The target was the LicB_1 protein from Weissella.

Target sequence: MTKRIVLVDAAGMSISMLANKMNEAAQAESLDVTTIGVSDSAARDQIATDQPIVIMIAPQVKYMHQRYEDDYGKDYPVVDINMMDYGMMRGANILHAALDAERA

Starting nanobody, numbered sequentially along its chain: QLQLVESGGGLVQPGGSLRLSCEASGFTFSSSGMGWYRQAPGKQRELVAFIFSSGLTFYADSVKGRFTISRDNAKNTVYLQMNSLRPEDTAIYYCAAGLYVSGGNHLYWGKGTPVTVSS

In silico complex, binder last:
Amino acid sequence: MTKRIVLVDAAGMSISMLANKMNEAAQAESLDVTTIGVSDSAARDQIATDQPIVIMIAPQVKYMHQRYEDDYGKDYPVVDINMMDYGMMRGANILHAALDAERA
Amino acid sequence: QLQLVESGGGLVQPGGSLRLSCEASGFTFSSSGMGWYRQAPGKQRELVAFIFSSGLTFYADSVKGRFTISRDNAKNTVYLQMNSLRPEDTAIYYCAAGLYVSGGNHLYWGKGTPVTVSS
Repeated sequence: MTKRIVLVDAAGMSISMLANKMNEAAQAESLDVTTIGVSDSAARDQIATDQPIVIMIAPQVKYMHQRYEDDYGKDYPVVDINMMDYGMMRGANILHAALDAERA
Repeated sequence: QLQLVESGGGLVQPGGSLRLSCEASGFTFSSSGMGWYRQAPGKQRELVAFIFSSGLTFYADSVKGRFTISRDNAKNTVYLQMNSLRPEDTAIYYCAAGLYVSGGNHLYWGKGTPVTVSS
């Protein structure tokens, strides 16, 4: 089964670009993992559909972390994206952080 | 041993109602998201409704306002109340449990309960 990662941000092209960078890293490493970035308003639909291994919260919406933990944390790990990695679009670093957050 | 046992399917006229039940065992029900999926002949299985451990719900656009998912953690049971049924709702309905196990979050399926909406 393909593993799914859901990234949550306010909106805009940055989260889509980051998801693309993470997917490029996954392909380069031959990992069967697909990342999609969504806004908060689309997150419930995406999480229900994708059944992700981890939900990652962008720095711009870190204030929503507790709400995501309350709503989804029993079902899925919820983690913050490292601010420096987000700002520098370090897709491989963020991908590996997501995989490290996966429950063993 | 994980088990999901669906019941409540059957034949019903358009405009009618059915209530599906799925009794679960072999895992911690209250910590798992639960869902209903359906598969019509020749179609891919599709998500109909999902209820997270928190109680938040999701519905496919095609069933919003007509279907209601709920859970009873004391009975380890998830329900799908289906109102205003249409012929296009005809499908096999599968209960699904989301379990986070080694290798990621997985959906586990029941055997399904058939629903036919026809005159």

All structures and effects on binding were computed predictions, not measurements.

The first step combined S32K in the binder's CDR1 with G98D in CDR3. One would expect this variant to bind far more weakly than the starting design. Ser32 had only grazed target Asp75, and Gly98 target Gln51. With larger, charged side chains at both sites, no reliable complex emerged, and neither replacement could be blamed alone. The starting sequence remained the working design.

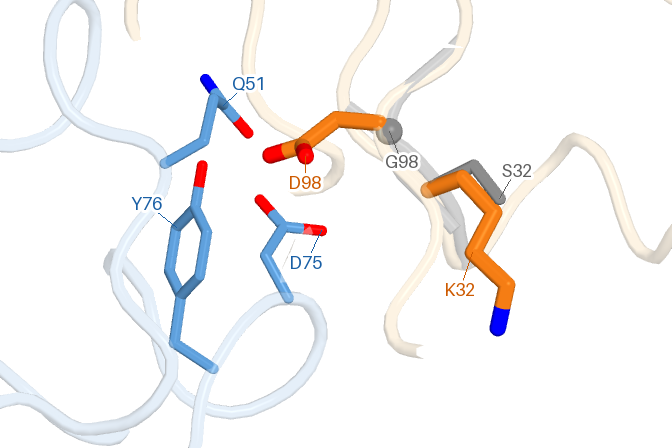
G98D and S32K are laid onto the earlier pose near target Gln51, Asp75 and Tyr76, with old side chains gray, new ones orange and target residues blue. In every panel, a dashed line is a polar contact in that particular model; the text counts only contacts that most of the models share.

Given N105S in CDR3, predicted binding stayed about level. Asn105 had hydrogen-bonded to target Gln51 and rested against target Tyr76, whereas the shorter serine only skimmed the surface. Binder Tyr100 also lost its bond to the backbone of target Ile53. These interactions appeared dispensable, but the replacement offered no gain and was not kept.

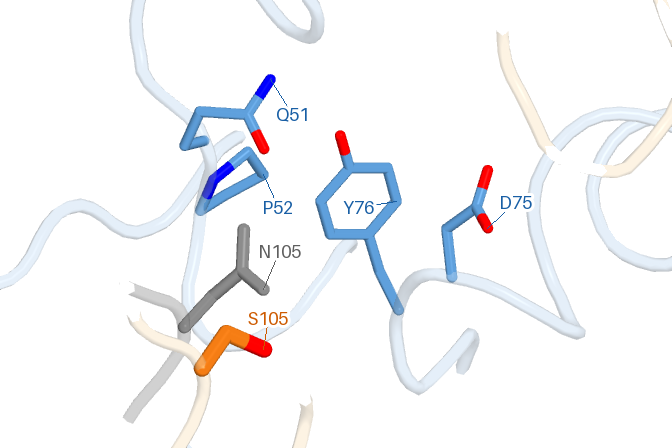
N105S is shown with target Gln51, Pro52, Asp75 and Tyr76.

Following G33N in CDR1, the nanobody was predicted to bind much less tightly. The backbone of Gly33 had hydrogen-bonded to target Asp75, and the variant could not be placed with confidence. That close approach probably left little room for a side chain, and glycine stayed.

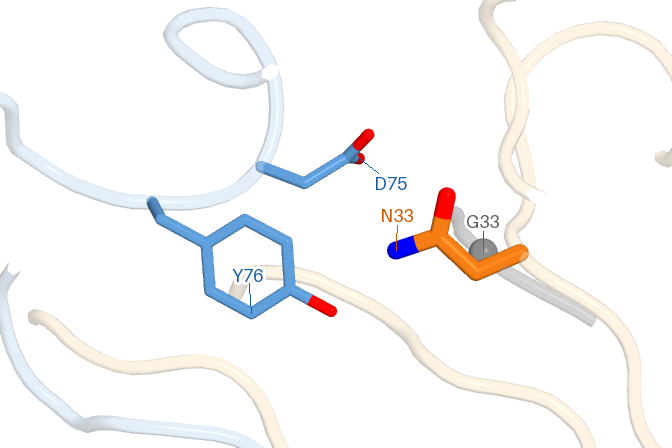
G33N is shown with target Asp75 and Tyr76.

Together, F52M in CDR2 and N105P in CDR3 greatly weakened modelled binding and were discarded. Phe52 had lain against target Ile47, Ala48, Tyr72 and Tyr76, and the variant had no dependable bound arrangement. Flexible methionine may have filled this nonpolar patch poorly, or proline may have distorted CDR3.

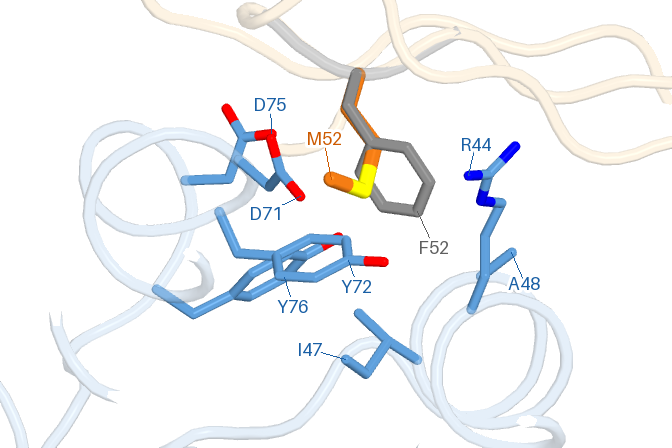
F52M is laid onto the earlier pose near target Ile47, Ala48, Tyr72 and Tyr76.

With F58Y in CDR2 and G98L in CDR3, predicted binding surpassed that of the working design. Tyr58 preserved the ring's contacts with target Asp45 and Ala48, while Leu98 settled against target Gln51 and Tyr76, where glycine had offered almost nothing. Binder Asn105 switched its hydrogen bond from target Gln51 to the Asp75 backbone, and binder Tyr100 let go of target Ile53. Added packing plausibly helped, although neither replacement was tested alone. Both were carried forward.

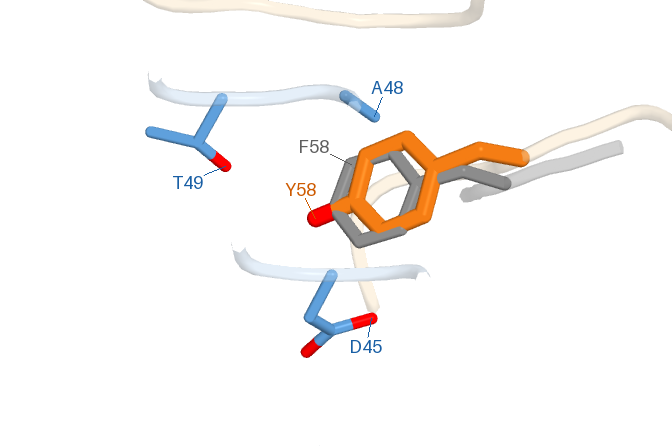
F58Y is shown with target Asp45, Ala48 and Thr49.

Placed in this new working design, S32N in CDR1 and S102D in CDR3 seemed highly unfavorable to predicted binding and were rejected. No credible complex was found. Ser32 had scarcely reached target Asp75 and Ser102 had no consistent partner, so lost contacts did not explain the result.

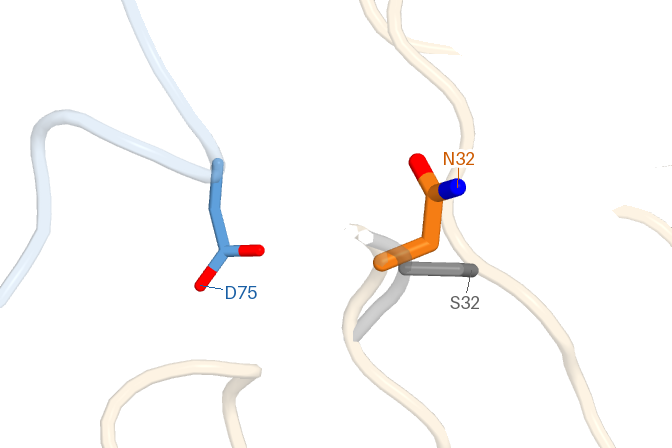
S32N is laid onto the earlier pose near target Asp75.

The next step paired S31I with S32N in CDR1. One would expect this variant to bind far more weakly than the working design. The serines had lightly brushed target Asp75, and Ser31 also target Lys74, but the variant's position was uncertain. Sharing S32N with the previous step made that replacement a suspect, without isolating it. Both serines stayed.

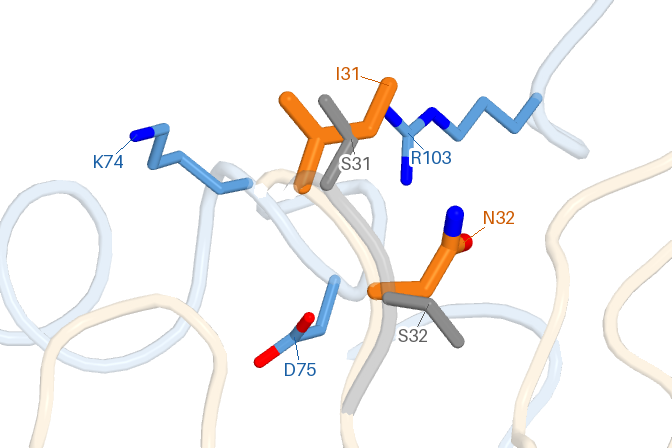
S31I and S32N are laid onto the earlier pose near target Lys74, Asp75 and Arg103.

Given S54K in CDR2 and G104K in CDR3, computed binding dropped sharply. Ser54 had hydrogen-bonded to the backbone of target Asp71, whereas Lys54 made only glancing contacts despite the nearby acidic groups. Lys104 leaned on target Glu102 without glycine's backbone hydrogen bond and brought its positive charge near target Lys3. Lost bonds and repulsion could both have contributed, and the pair was dropped.

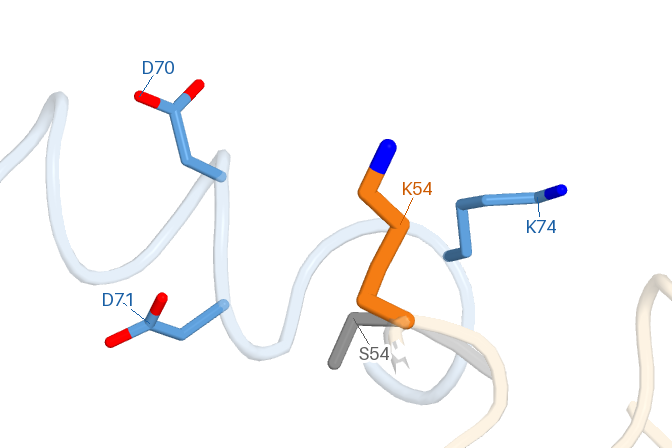
S54K is shown with target Asp70, Asp71 and Lys74.

Following S53N in CDR2 and L98H in CDR3, the nanobody was expected to bind less tightly. Asn53 retained serine's hydrogen bonds to target Asp75. His98 gained a bond to target Gln51 but gave up leucine's contact with target Tyr76, and binder Asn105 lost its bond to the target Asp75 backbone. The new bond apparently did not offset the other changes, and neither replacement was kept.

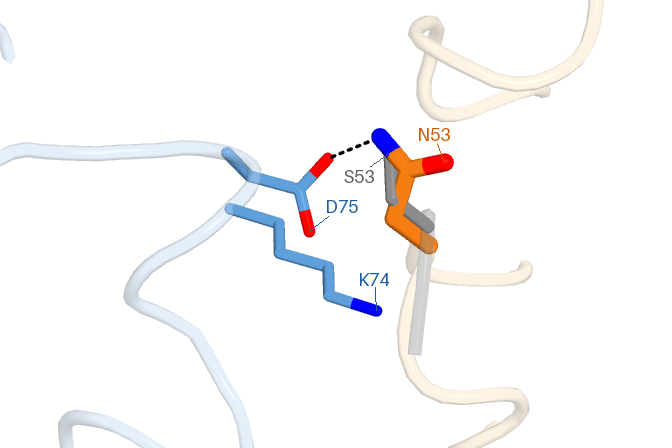
S53N is shown with target Lys74 and Asp75.

Y100R in CDR3 greatly strengthened predicted binding. Tyr100 had rested on target Arg103 and hydrogen-bonded to its backbone. Arg100 instead bonded to the backbone of target Gly73 and lay against target Pro77. Its long, flexible side chain, tipped with hydrogen-bond donors, probably suited this site better. Its charge may also have complemented the acidic surface, although no salt bridge appeared. Y100R joined the working design.

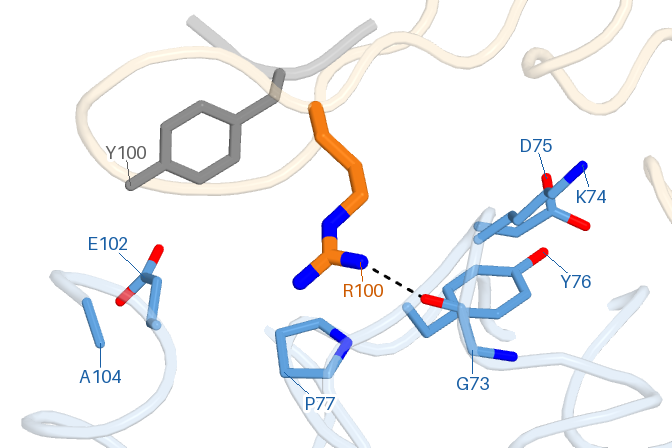
Y100R is shown with target Gly73, Asp75, Pro77 and Glu102.

Predicted binding by the L107Y variant trailed that of the working design. In CDR3, Leu107 had only grazed target Gln51, and tyrosine pressed more fully against it. The contacts did not explain the decline, but showed that more contact need not help. Leucine stayed.

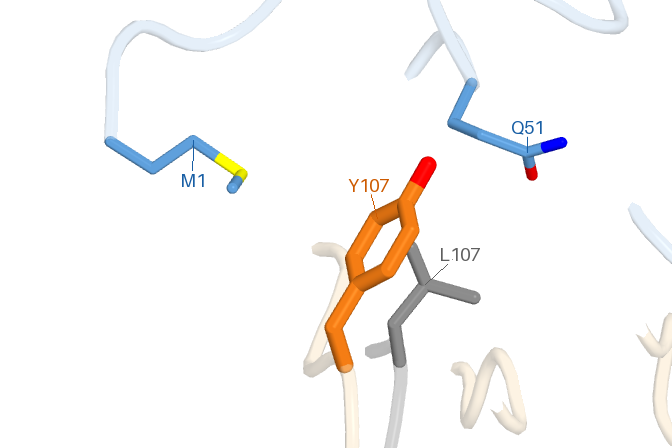
L107Y is shown with target Met1 and Gln51.

S53N in CDR2, now paired with G104N in CDR3, seemed unfavorable to modelled binding. Asn53 kept the backbone hydrogen bond to target Asp75 but lost the side-chain bond, while Asn104, like glycine, hardly engaged the target. Binder Arg100 shifted its bond from the backbone of target Gly73 to that of target Glu102. Either disturbance might have mattered, and the pair was set aside.

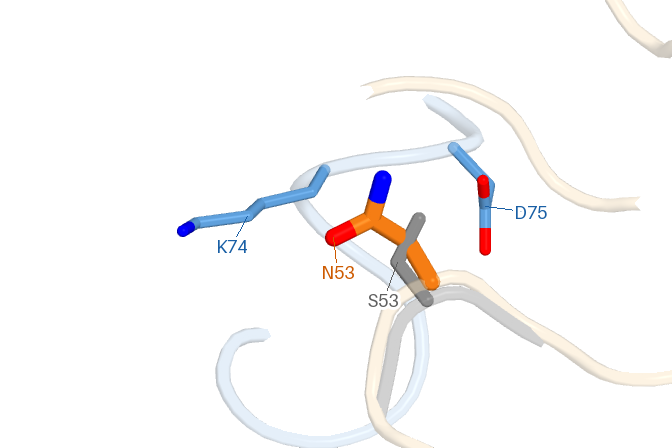
S53N is shown beside target Lys74 and Asp75.

Another step introduced R100D and N105Y in CDR3. One would expect much weaker binding than with the working design. Arg100 and Asn105 had bonded to the target backbone at Gly73 and Asp75, respectively, and the variant gave no trustworthy complex. Short, negative aspartate was probably a poor substitute for arginine near an acidic surface, though tyrosine's bulk could also have interfered. Neither was retained.

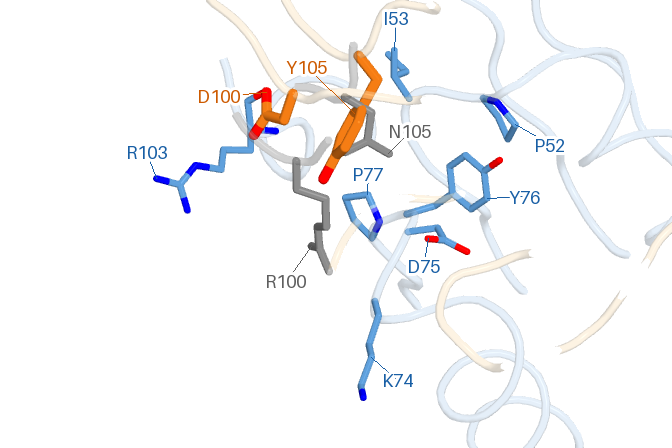
N105Y and R100D are shown with target Pro52, Asp75, Tyr76 and Pro77.

Given S32T in CDR1, predicted binding held roughly steady. Threonine brushed target Asp75 just as serine had, suggesting that the site tolerated an extra methyl group on a small hydroxyl side chain. The working design kept serine.

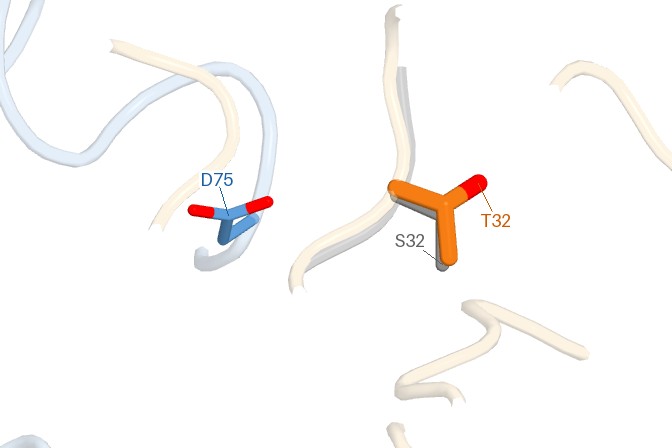
S32T is shown with target Asp75.

Following L98N in CDR3, the nanobody was predicted to bind about as tightly as the working design. Leu98 had by then been lying against target Asp75 and Tyr76, whereas asparagine rested on target Gln51. A nonpolar side chain therefore seemed inessential here, although leucine was retained.

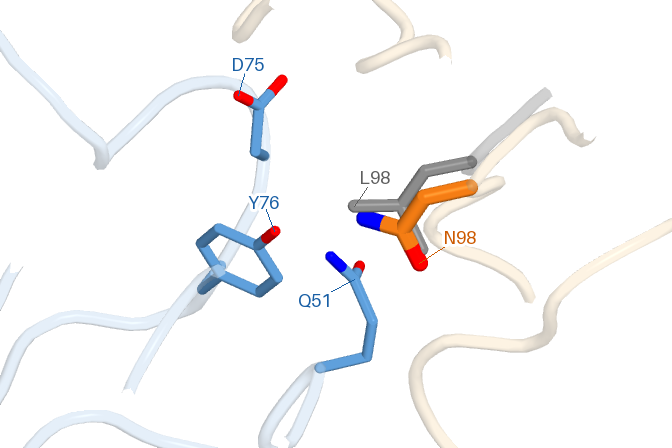
L98N is shown with target Gln51, Asp75 and Tyr76.

L56V in CDR2 with G104Y in CDR3 weakened computed binding. The shorter valine kept contact with target Arg44 and Asp71 but no longer reached Tyr72. Tyr104 packed against target Lys3 and hydrogen-bonded to it, where glycine had merely skimmed target Glu102. Meanwhile, binder Phe52 lost contact with target Arg44, and binder Asn105 lost its bond to target Asp75. The losses apparently outweighed the gain, and the pair was discarded.

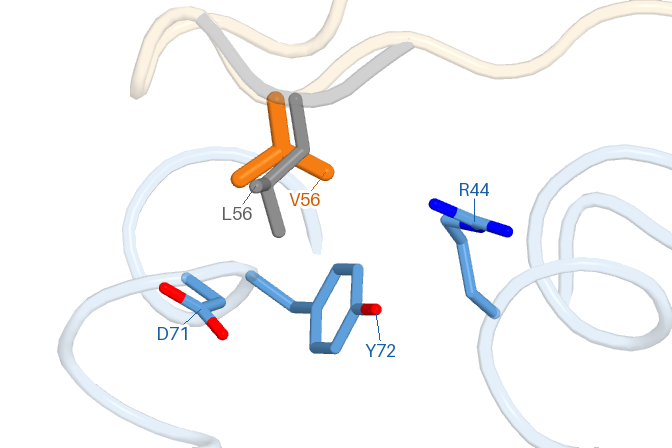
L56V is shown with target Arg44, Asp71 and Tyr72.

Predicted binding by the T57Y variant resembled that of the working design. In CDR2, the backbone of Thr57 had hydrogen-bonded to target Arg44, which Tyr57 only approached loosely. That bond seemed to contribute little, but with no advantage from tyrosine, threonine stayed.

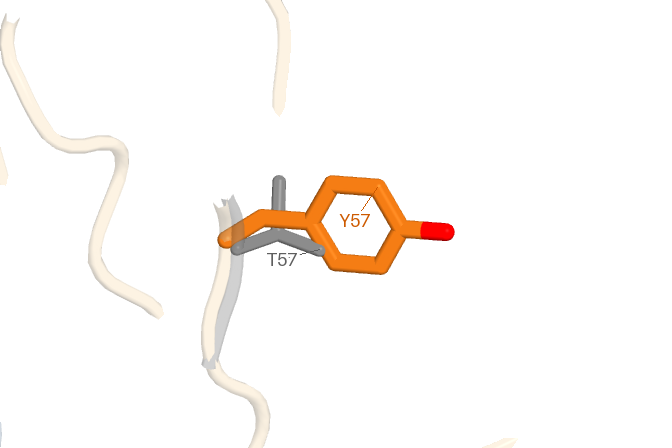
T57Y is shown with no target residue close enough to be drawn.

The best design overall carried F58Y, G98L and Y100R and was predicted to bind far more tightly than the starting nanobody.

Final sequence: QLQLVESGGGLVQPGGSLRLSCEASGFTFSSSGMGWYRQAPGKQRELVAFIFSSGLTYYADSVKGRFTISRDNAKNTVYLQMNSLRPEDTAIYYCAALLRVSGGNHLYWGKGTPVTVSS

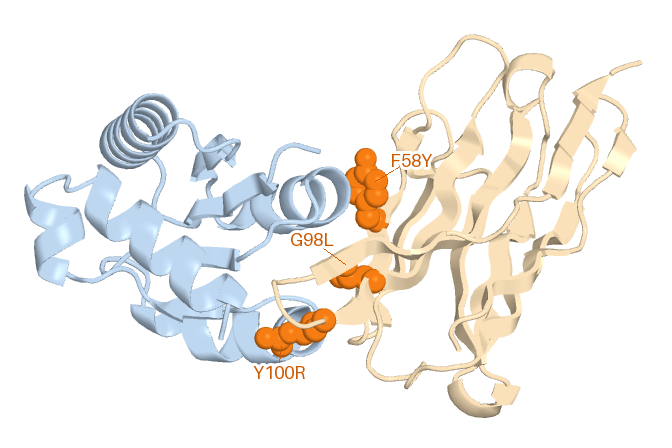
The whole final complex shows the target in pale blue and the binder in pale orange, with side chains that differ from the start as orange spheres.

The predictions favored a binder with aromatic and nonpolar side chains against the target's helices. Binder Phe52 and Leu56 together covered target Arg44, Ile47, Ala48, Tyr72 and Tyr76, flanked by binder Leu47, Phe50 and Tyr58. Small binder residues supplied close hydrogen bonds, from Gly33 and Ser53 to target Asp75 and from Ser54 to target Asp71. In CDR3, the clearest preference was for arginine at position 100, reaching target Gly73 and Pro77. Binder position 98 accepted leucine or asparagine, position 32 serine or threonine, and position 105, at least in the starting design, asparagine or serine.

The predictions disfavored asparagine at binder position 33 and tyrosine at 107. Less certainly, because the evidence came from paired replacements, they argued against enlarging binder Ser53, Ser54 or Gly104, trimming Phe52 or Leu56, placing lysine or asparagine at 32, putting proline or tyrosine at 105, and adding aspartate to CDR3.